# Mutating a minibinder against Fusobacterium SepF

The target was the cell division protein SepF from Fusobacterium.

Target sequence: MDCEIAFFKPERFEECLKYVGYLKENKYVHINLADVEENTKKRIMDFLSGAMFIQEGKIIYLGENIICTVPKNGKYFLEYENKLSKKDYPGSYDEEEEIIPIFRK

Starting binder: DEEEEEEEEEEEEERRRARRRMVKRNIKSTASFLLKQGGANPKKIMKAMTKAIKAIKNGKIEEGLIIIHDVGMEILNQ

Structure prediction before any mutation:
């Protein structure tokens, strides 16, 4: 399937070499690092940081072991920043209206 | 001293609340990507998003992220 996002849970550093193809195709890569040792995690993060520097993308550290790469011009990250801008509107329950997509049938 | 502690507690709570909002937004956007690309299982995706959001609201950030990550792997990597 050709999707704008891919999901991985590597057990070894070498598995991350495959992710370069996805990064070059400007896809988001959502990675769970829970199954690698701390040293391997650092190697993976260094590798991805270098790759994203070349690709002009970003890495988002979502949780303790969950990261996501954002491609250059990725709207996913822009949506995230727009939410931060809406921080100037306390009590923005209208967010749920924006989150409920209008499905056309 | 008590005023300072109260201000620090308020700032800390707002940081936690802001982080939960940011993570919830990320989860919702991820679910939207899944629906657009792997929409063969929309009920599974929506259930996972709801469960993940509930975990985030209960302060379980990592658990919520794992829920959406696992459904993504199930739908797209198989």

All structures and outcomes here are a model's predictions, plausible but untested by experiment.

## F33W

Binder Phe33, in helix 1, rested against target Ile5, Tyr28 and Tyr76. F33W is worth a look, because it severely impaired predicted binding. The model found no reliable placement for this variant, perhaps because tryptophan was too bulky for the site. The starting design remained the baseline.

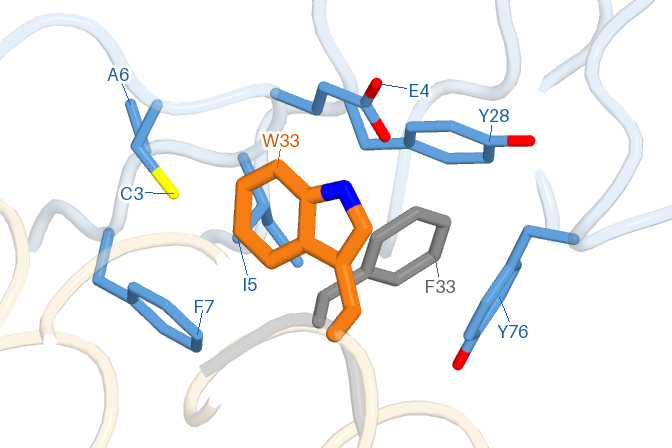
F33W overlaid on the earlier pose near target Ile5, Tyr28 and Tyr76, with the old side chain gray, the new one orange and target residues blue. These views use one predicted model apiece and draw its polar contacts as dashes; a bond that most other predictions lack is treated as absent in the text.

## D1S/K36R

Neither the binder's N-terminal Asp1 nor Lys36 in helix 1 touched the target consistently. Computed for D1S/K36R: tighter binding, making it the new baseline. The binder shifted, and Arg36 formed a salt bridge with target Asp2 while Ser1 stayed unengaged. That charge pairing may have helped, though neither mutation was tested alone.

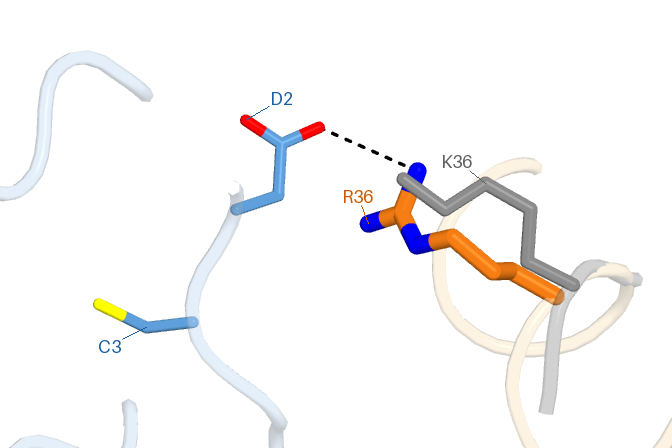
K36R near target Asp2 and Cys3, with the old binder overlaid on the new pose.

## R19Y/L76V

Binder Arg19 (helix 1) hydrogen-bonded to the backbone of target Leu62, while Leu76 (helix 3) lay against target Ile5 and Phe7. Think of R19Y/L76V as a predicted downgrade; it was dropped. In the shifted complex, Tyr19 only grazed target Gly63 and Glu64, Val76 reached only Phe7, and binder Met73 lost target Phe8. The missing hydrogen bond and thinner packing could both have contributed.

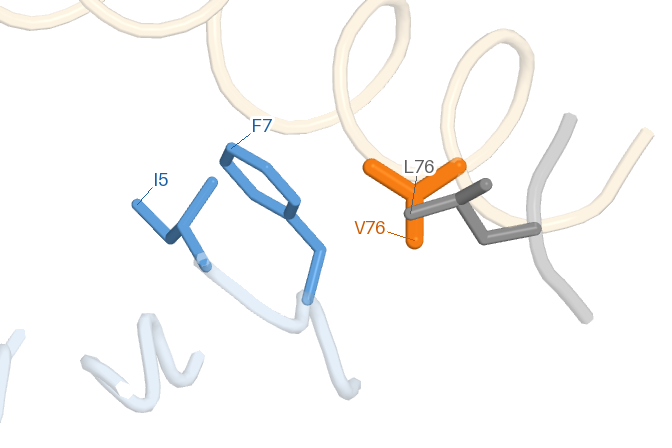
L76V beside target Ile5 and Phe7.

## M73A

Binder Met73, in helix 3, stretched across target Phe7, Phe8 and Lys9. M73A deserves a look, because it sharply weakened modelled binding and was discarded. Ala73 scarcely reached Phe7, and as the binder moved, its Phe33 and Gln37 lost packing against target Tyr76 and Glu4, respectively. A methyl group was probably too short to cover this patch.

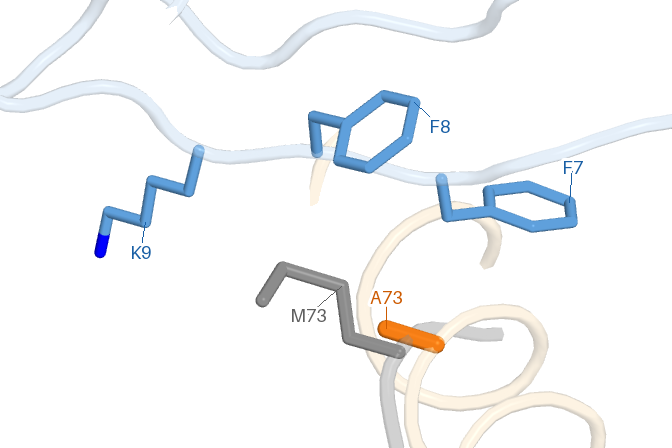
M73A beside target Phe7, Phe8 and Lys9.

## R15V/D70I

Binder Arg15 (helix 1) touched target Lys87 despite their shared positive charge, and Asp70 (helix 3) had no regular partner. Computed for R15V/D70I: much weaker binding, so the baseline stood. No dependable complex emerged, and the old contacts did not explain why.

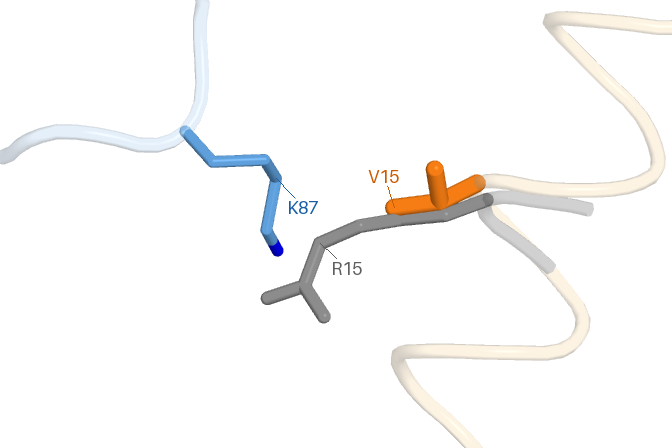
R15V overlaid on the earlier pose near target Lys87.

## N26R/Q37L

In binder helix 1, Asn26 met target Leu62, Phe77 and Tyr80, while Gln37 touched target Glu4 and Ile5 and hydrogen-bonded to the Ile5 backbone. Think of N26R/Q37L as a major predicted downgrade, also discarded. Arg26 ended up on target Phe53 and Leu37 on target Val20, while binder Arg19 lost its hydrogen bond and Phe33 lost both target tyrosines. Either mutation may have unseated the helix.

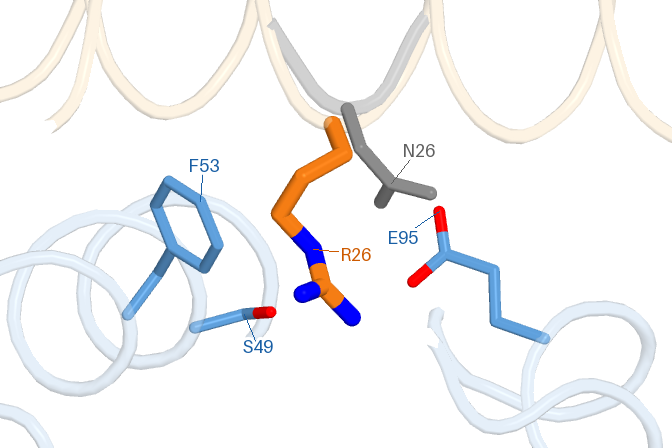
N26R near target Ser49, Phe53 and Glu95, with the old binder overlaid on the new pose.

## E62L

Binder Glu62, in helix 3, hydrogen-bonded to the backbone of target Glu64 and Asn65, close to Glu64's negative charge. E62L merits attention, because it badly impaired predicted binding and was not kept. The model could not settle on a placement. Leucine's side chain cannot accept hydrogen bonds, which likely mattered more than relieving the repulsion.

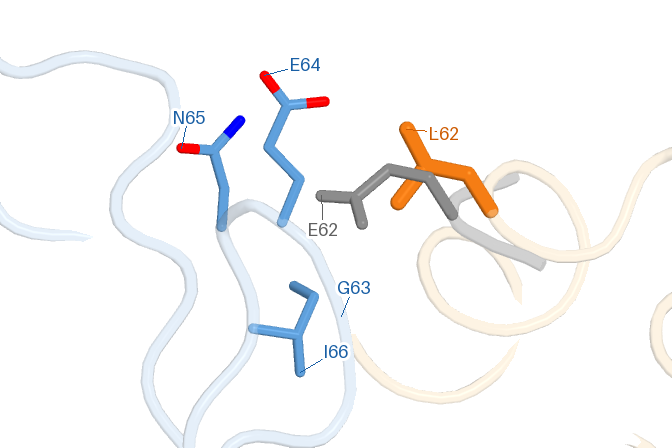
E62L overlaid on the earlier pose near target Glu64 and Asn65.

## R19F

This time binder Arg19, with its hydrogen bond to the target Leu62 backbone, changed alone. Computed for R19F: far weaker binding, leaving the baseline in place. No trustworthy arrangement was found. As with tyrosine, an aromatic ring probably could not replace arginine's long, flexible hydrogen-bond donor.

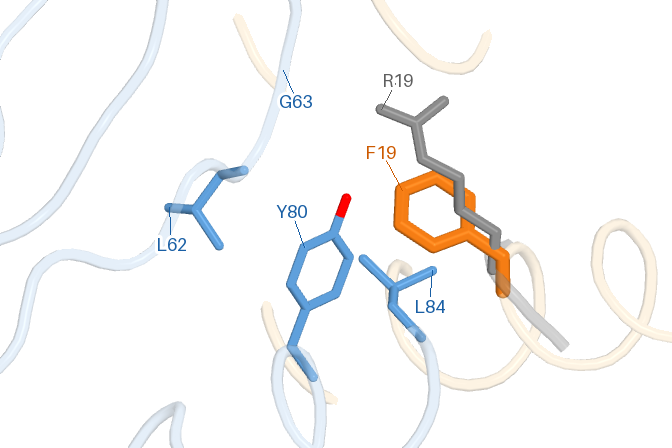
R19F overlaid on the earlier pose near target Leu62, Gly63 and Tyr80.

## S29M

Binder Ser29, in helix 1, touched only target Phe77. Think of S29M as a predicted upgrade; it joined D1S/K36R in the baseline. Met29 reached target Tyr28, Lys75, Tyr76 and Phe77, its flexible, nonpolar side chain apparently suiting this aromatic cluster. As the binder resettled, its Met22 gained target Leu78, Arg25 met target Phe77, and Asn26 hydrogen-bonded to the Phe77 backbone. These gains seemingly outweighed binder Phe33 losing target Tyr76 and binder Leu76 losing target Ile5.

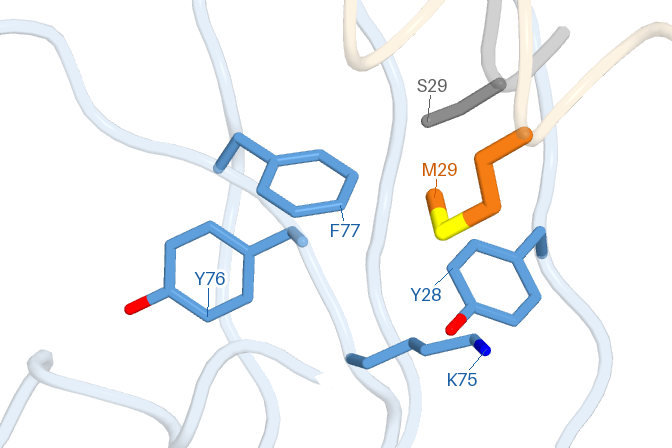
S29M among target Tyr28, Lys75, Tyr76 and Phe77.

## H69Y/G72V

In binder helix 3, His69 nestled among target Phe7, Phe8, His30, Ile31 and Asn32, hydrogen-bonding to His30 and the Phe8 backbone. Binder Gly72 just brushed Phe7. H69Y/G72V is instructive, because it greatly reduced predicted binding and was dropped. The binder had no convincing placement; either larger side chain might have crowded the target's strands.

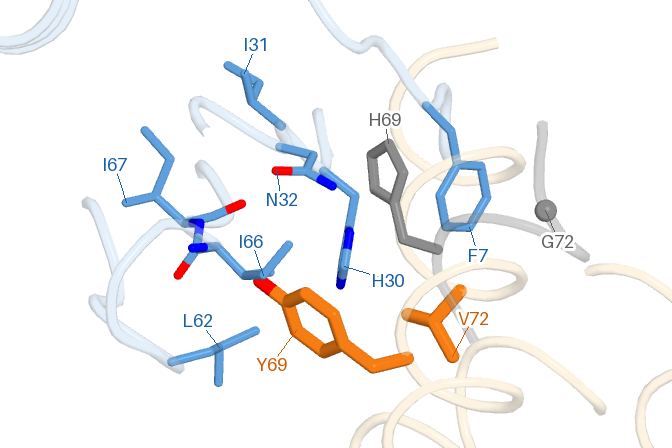
H69Y/G72V overlaid on the earlier pose near target Phe7, His30 and Asn32.

## R21H/Q78R

Binder Arg21 (helix 1) skimmed target Tyr80, while C-terminal Gln78 touched target Ala6 and hydrogen-bonded to the Phe7 backbone. Computed for R21H/Q78R: essentially unaltered binding, so the baseline stayed. His21 grazed target Glu98 and Arg78 had no lasting partner. Binder Phe33 lost target Glu4, but Leu76 regained target Ile5, possibly offsetting the losses.

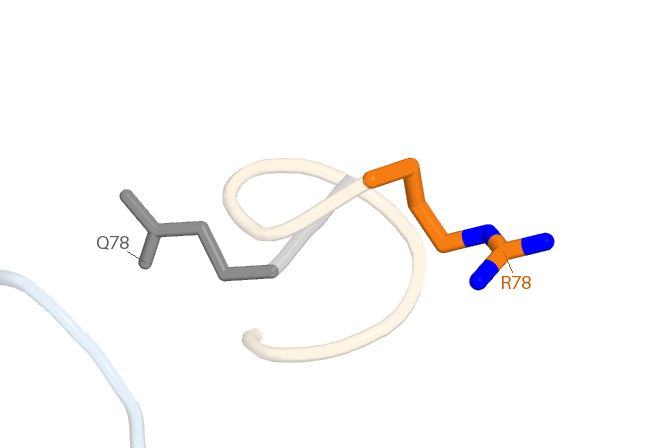
Q78R with the old binder overlaid on the new pose and no target residue near enough to draw.

## H69M

Binder His69, hydrogen-bonded to target His30 and the Phe8 backbone, now changed alone. Think of H69M as a steep predicted downgrade, not carried forward. Met69 still fitted against target Phe7, His30, Ile31 and Asn32 and added Ile66, but made neither hydrogen bond. The binder shifted, its Gln78 releasing target Ala6 and Phe7 while Leu34 and Leu76 picked up target Ile5. Extra nonpolar packing apparently could not replace histidine's polar bonds.

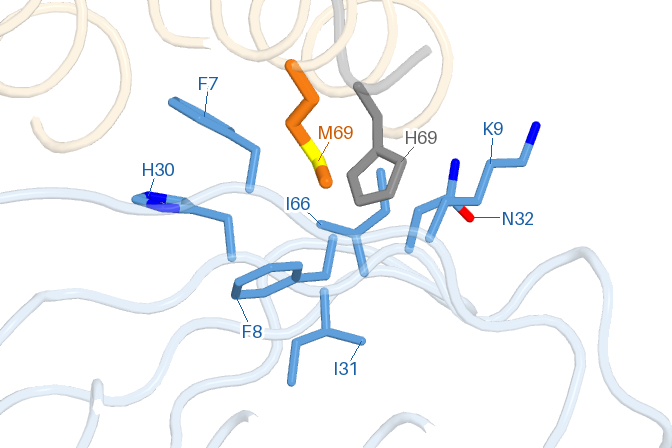
H69M among target Phe7, Phe8, His30, Asn32 and Ile66.

## E14A/F33M

In binder helix 1, Glu14 hydrogen-bonded to target Tyr80, and Phe33 now leaned on target Glu4, Ile5 and Tyr28. E14A/F33M is worth noting, because it hardly moved predicted binding; the baseline was retained. Ala14 disengaged, while Met33 kept Ile5 and Tyr28. With a shift, binder Gln37 gained target Ile5, Met29 lost target Tyr28 and Phe77, and Arg36 lost its salt bridge, by then with target Glu4. Flexible methionine may have fitted where tryptophan could not, though the contacts left it unclear why the losses cost so little.

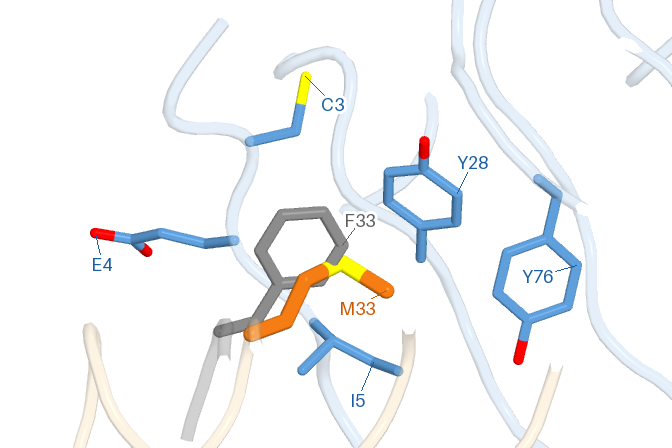
F33M beside target Glu4, Ile5 and Tyr28.

## R25I/M29K

Binder Arg25, in helix 1, lay on target Phe77, and Met29 occupied the target's Tyr28, Lys75, Tyr76 and Phe77 cluster. Computed for R25I/M29K: much weaker binding, and the pair was dropped. No reliable complex was predicted. Lysine's charge may have been unwelcome beside Lys75, but R25I could also have been responsible.

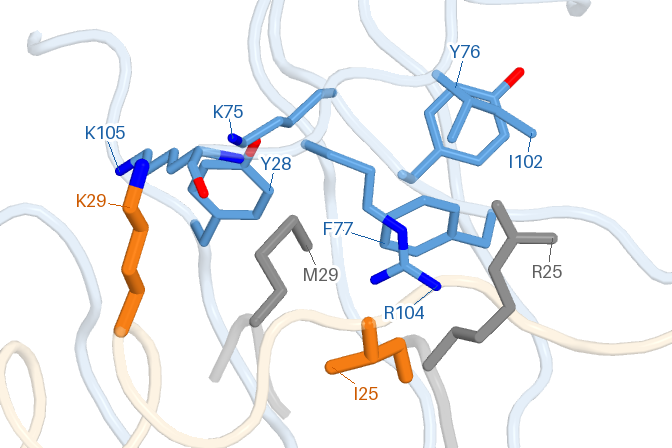
R25I/M29K overlaid on the earlier pose near target Tyr28, Lys75, Tyr76 and Phe77.

## G72M

Binder Gly72, in helix 3, made only glancing contact with target Phe7. Think of G72M as a large predicted downgrade, likewise discarded. The model could not place the binder with any certainty. There was probably little room for a side chain here, consistent with the variant containing G72V.

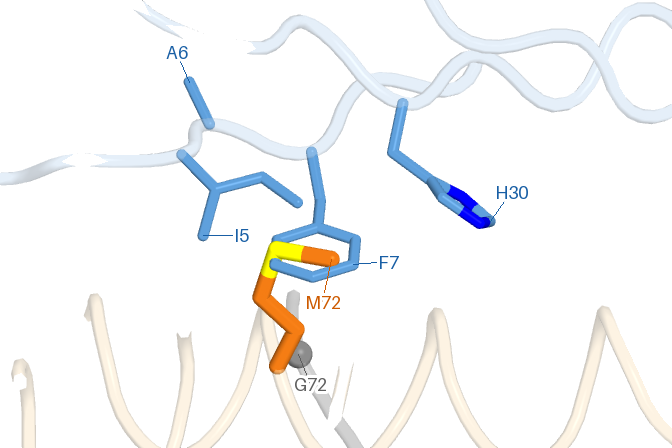
G72M overlaid on the earlier pose near target Ile5, Phe7 and His30.

## R19M

Binder Arg19 now hydrogen-bonded to the backbone of target Tyr61 and Leu62 and formed a salt bridge with target Glu79. R19M is worth a look, because it impaired predicted binding and was not kept. Met19 only brushed Leu62. Binder Met22 and Leu76 gained target Leu62 and Ile5, respectively, while Phe33 lost target Glu4. Like both aromatic replacements, methionine lacked arginine's charged, hydrogen-bonding tip, the likely common problem.

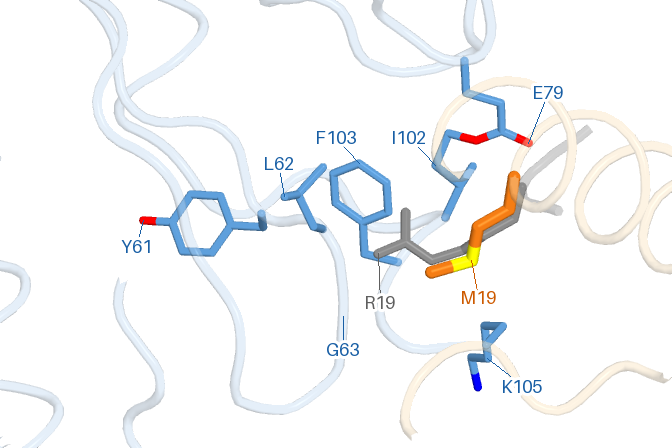
R19M near target Tyr61, Leu62 and Glu79.

## D1S/S29M/K36R and what SepF wants

The best design carried D1S/S29M/K36R and was predicted to bind far better than the start, with a confidently modelled interface.

Final binder: SEEEEEEEEEEEEERRRARRRMVKRNIKMTASFLLRQGGANPKKIMKAMTKAIKAIKNGKIEEGLIIIHDVGMEILNQ

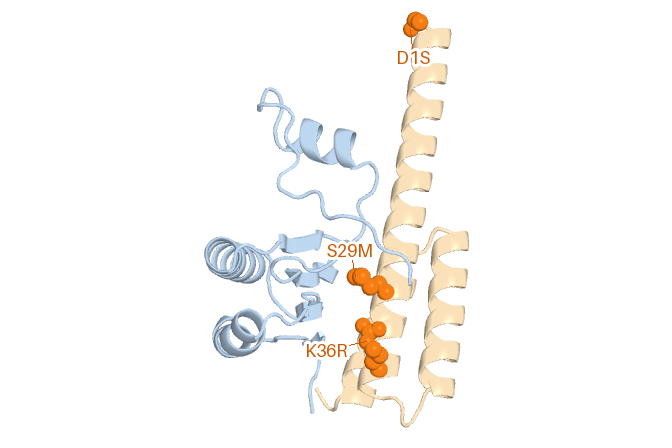
The final complex, with the target pale blue, the binder pale orange and side chains differing from the start as orange spheres.

On binder helix 1, the predictions favored arginine at 19 for the target's backbone and Glu79, methionine at 29 for its aromatic cluster, and phenylalanine or possibly methionine at 33. Arginine at 36, facing the target's acidic N-terminus, looked useful but was never isolated.

On helix 3, they favored hydrogen-bonding glutamate at 62 and histidine at 69, glycine at 72, and a long nonpolar side chain at 73 over target Phe7 and Phe8.

They disfavored nonpolar replacements at binder positions 19, 62 and 69, added bulk at 33 or 72, and trimming 73. R19Y/L76V, R15V/D70I, N26R/Q37L, H69Y/G72V and R25I/M29K also looked best avoided, although each mutation's share in those pairs remained uncertain.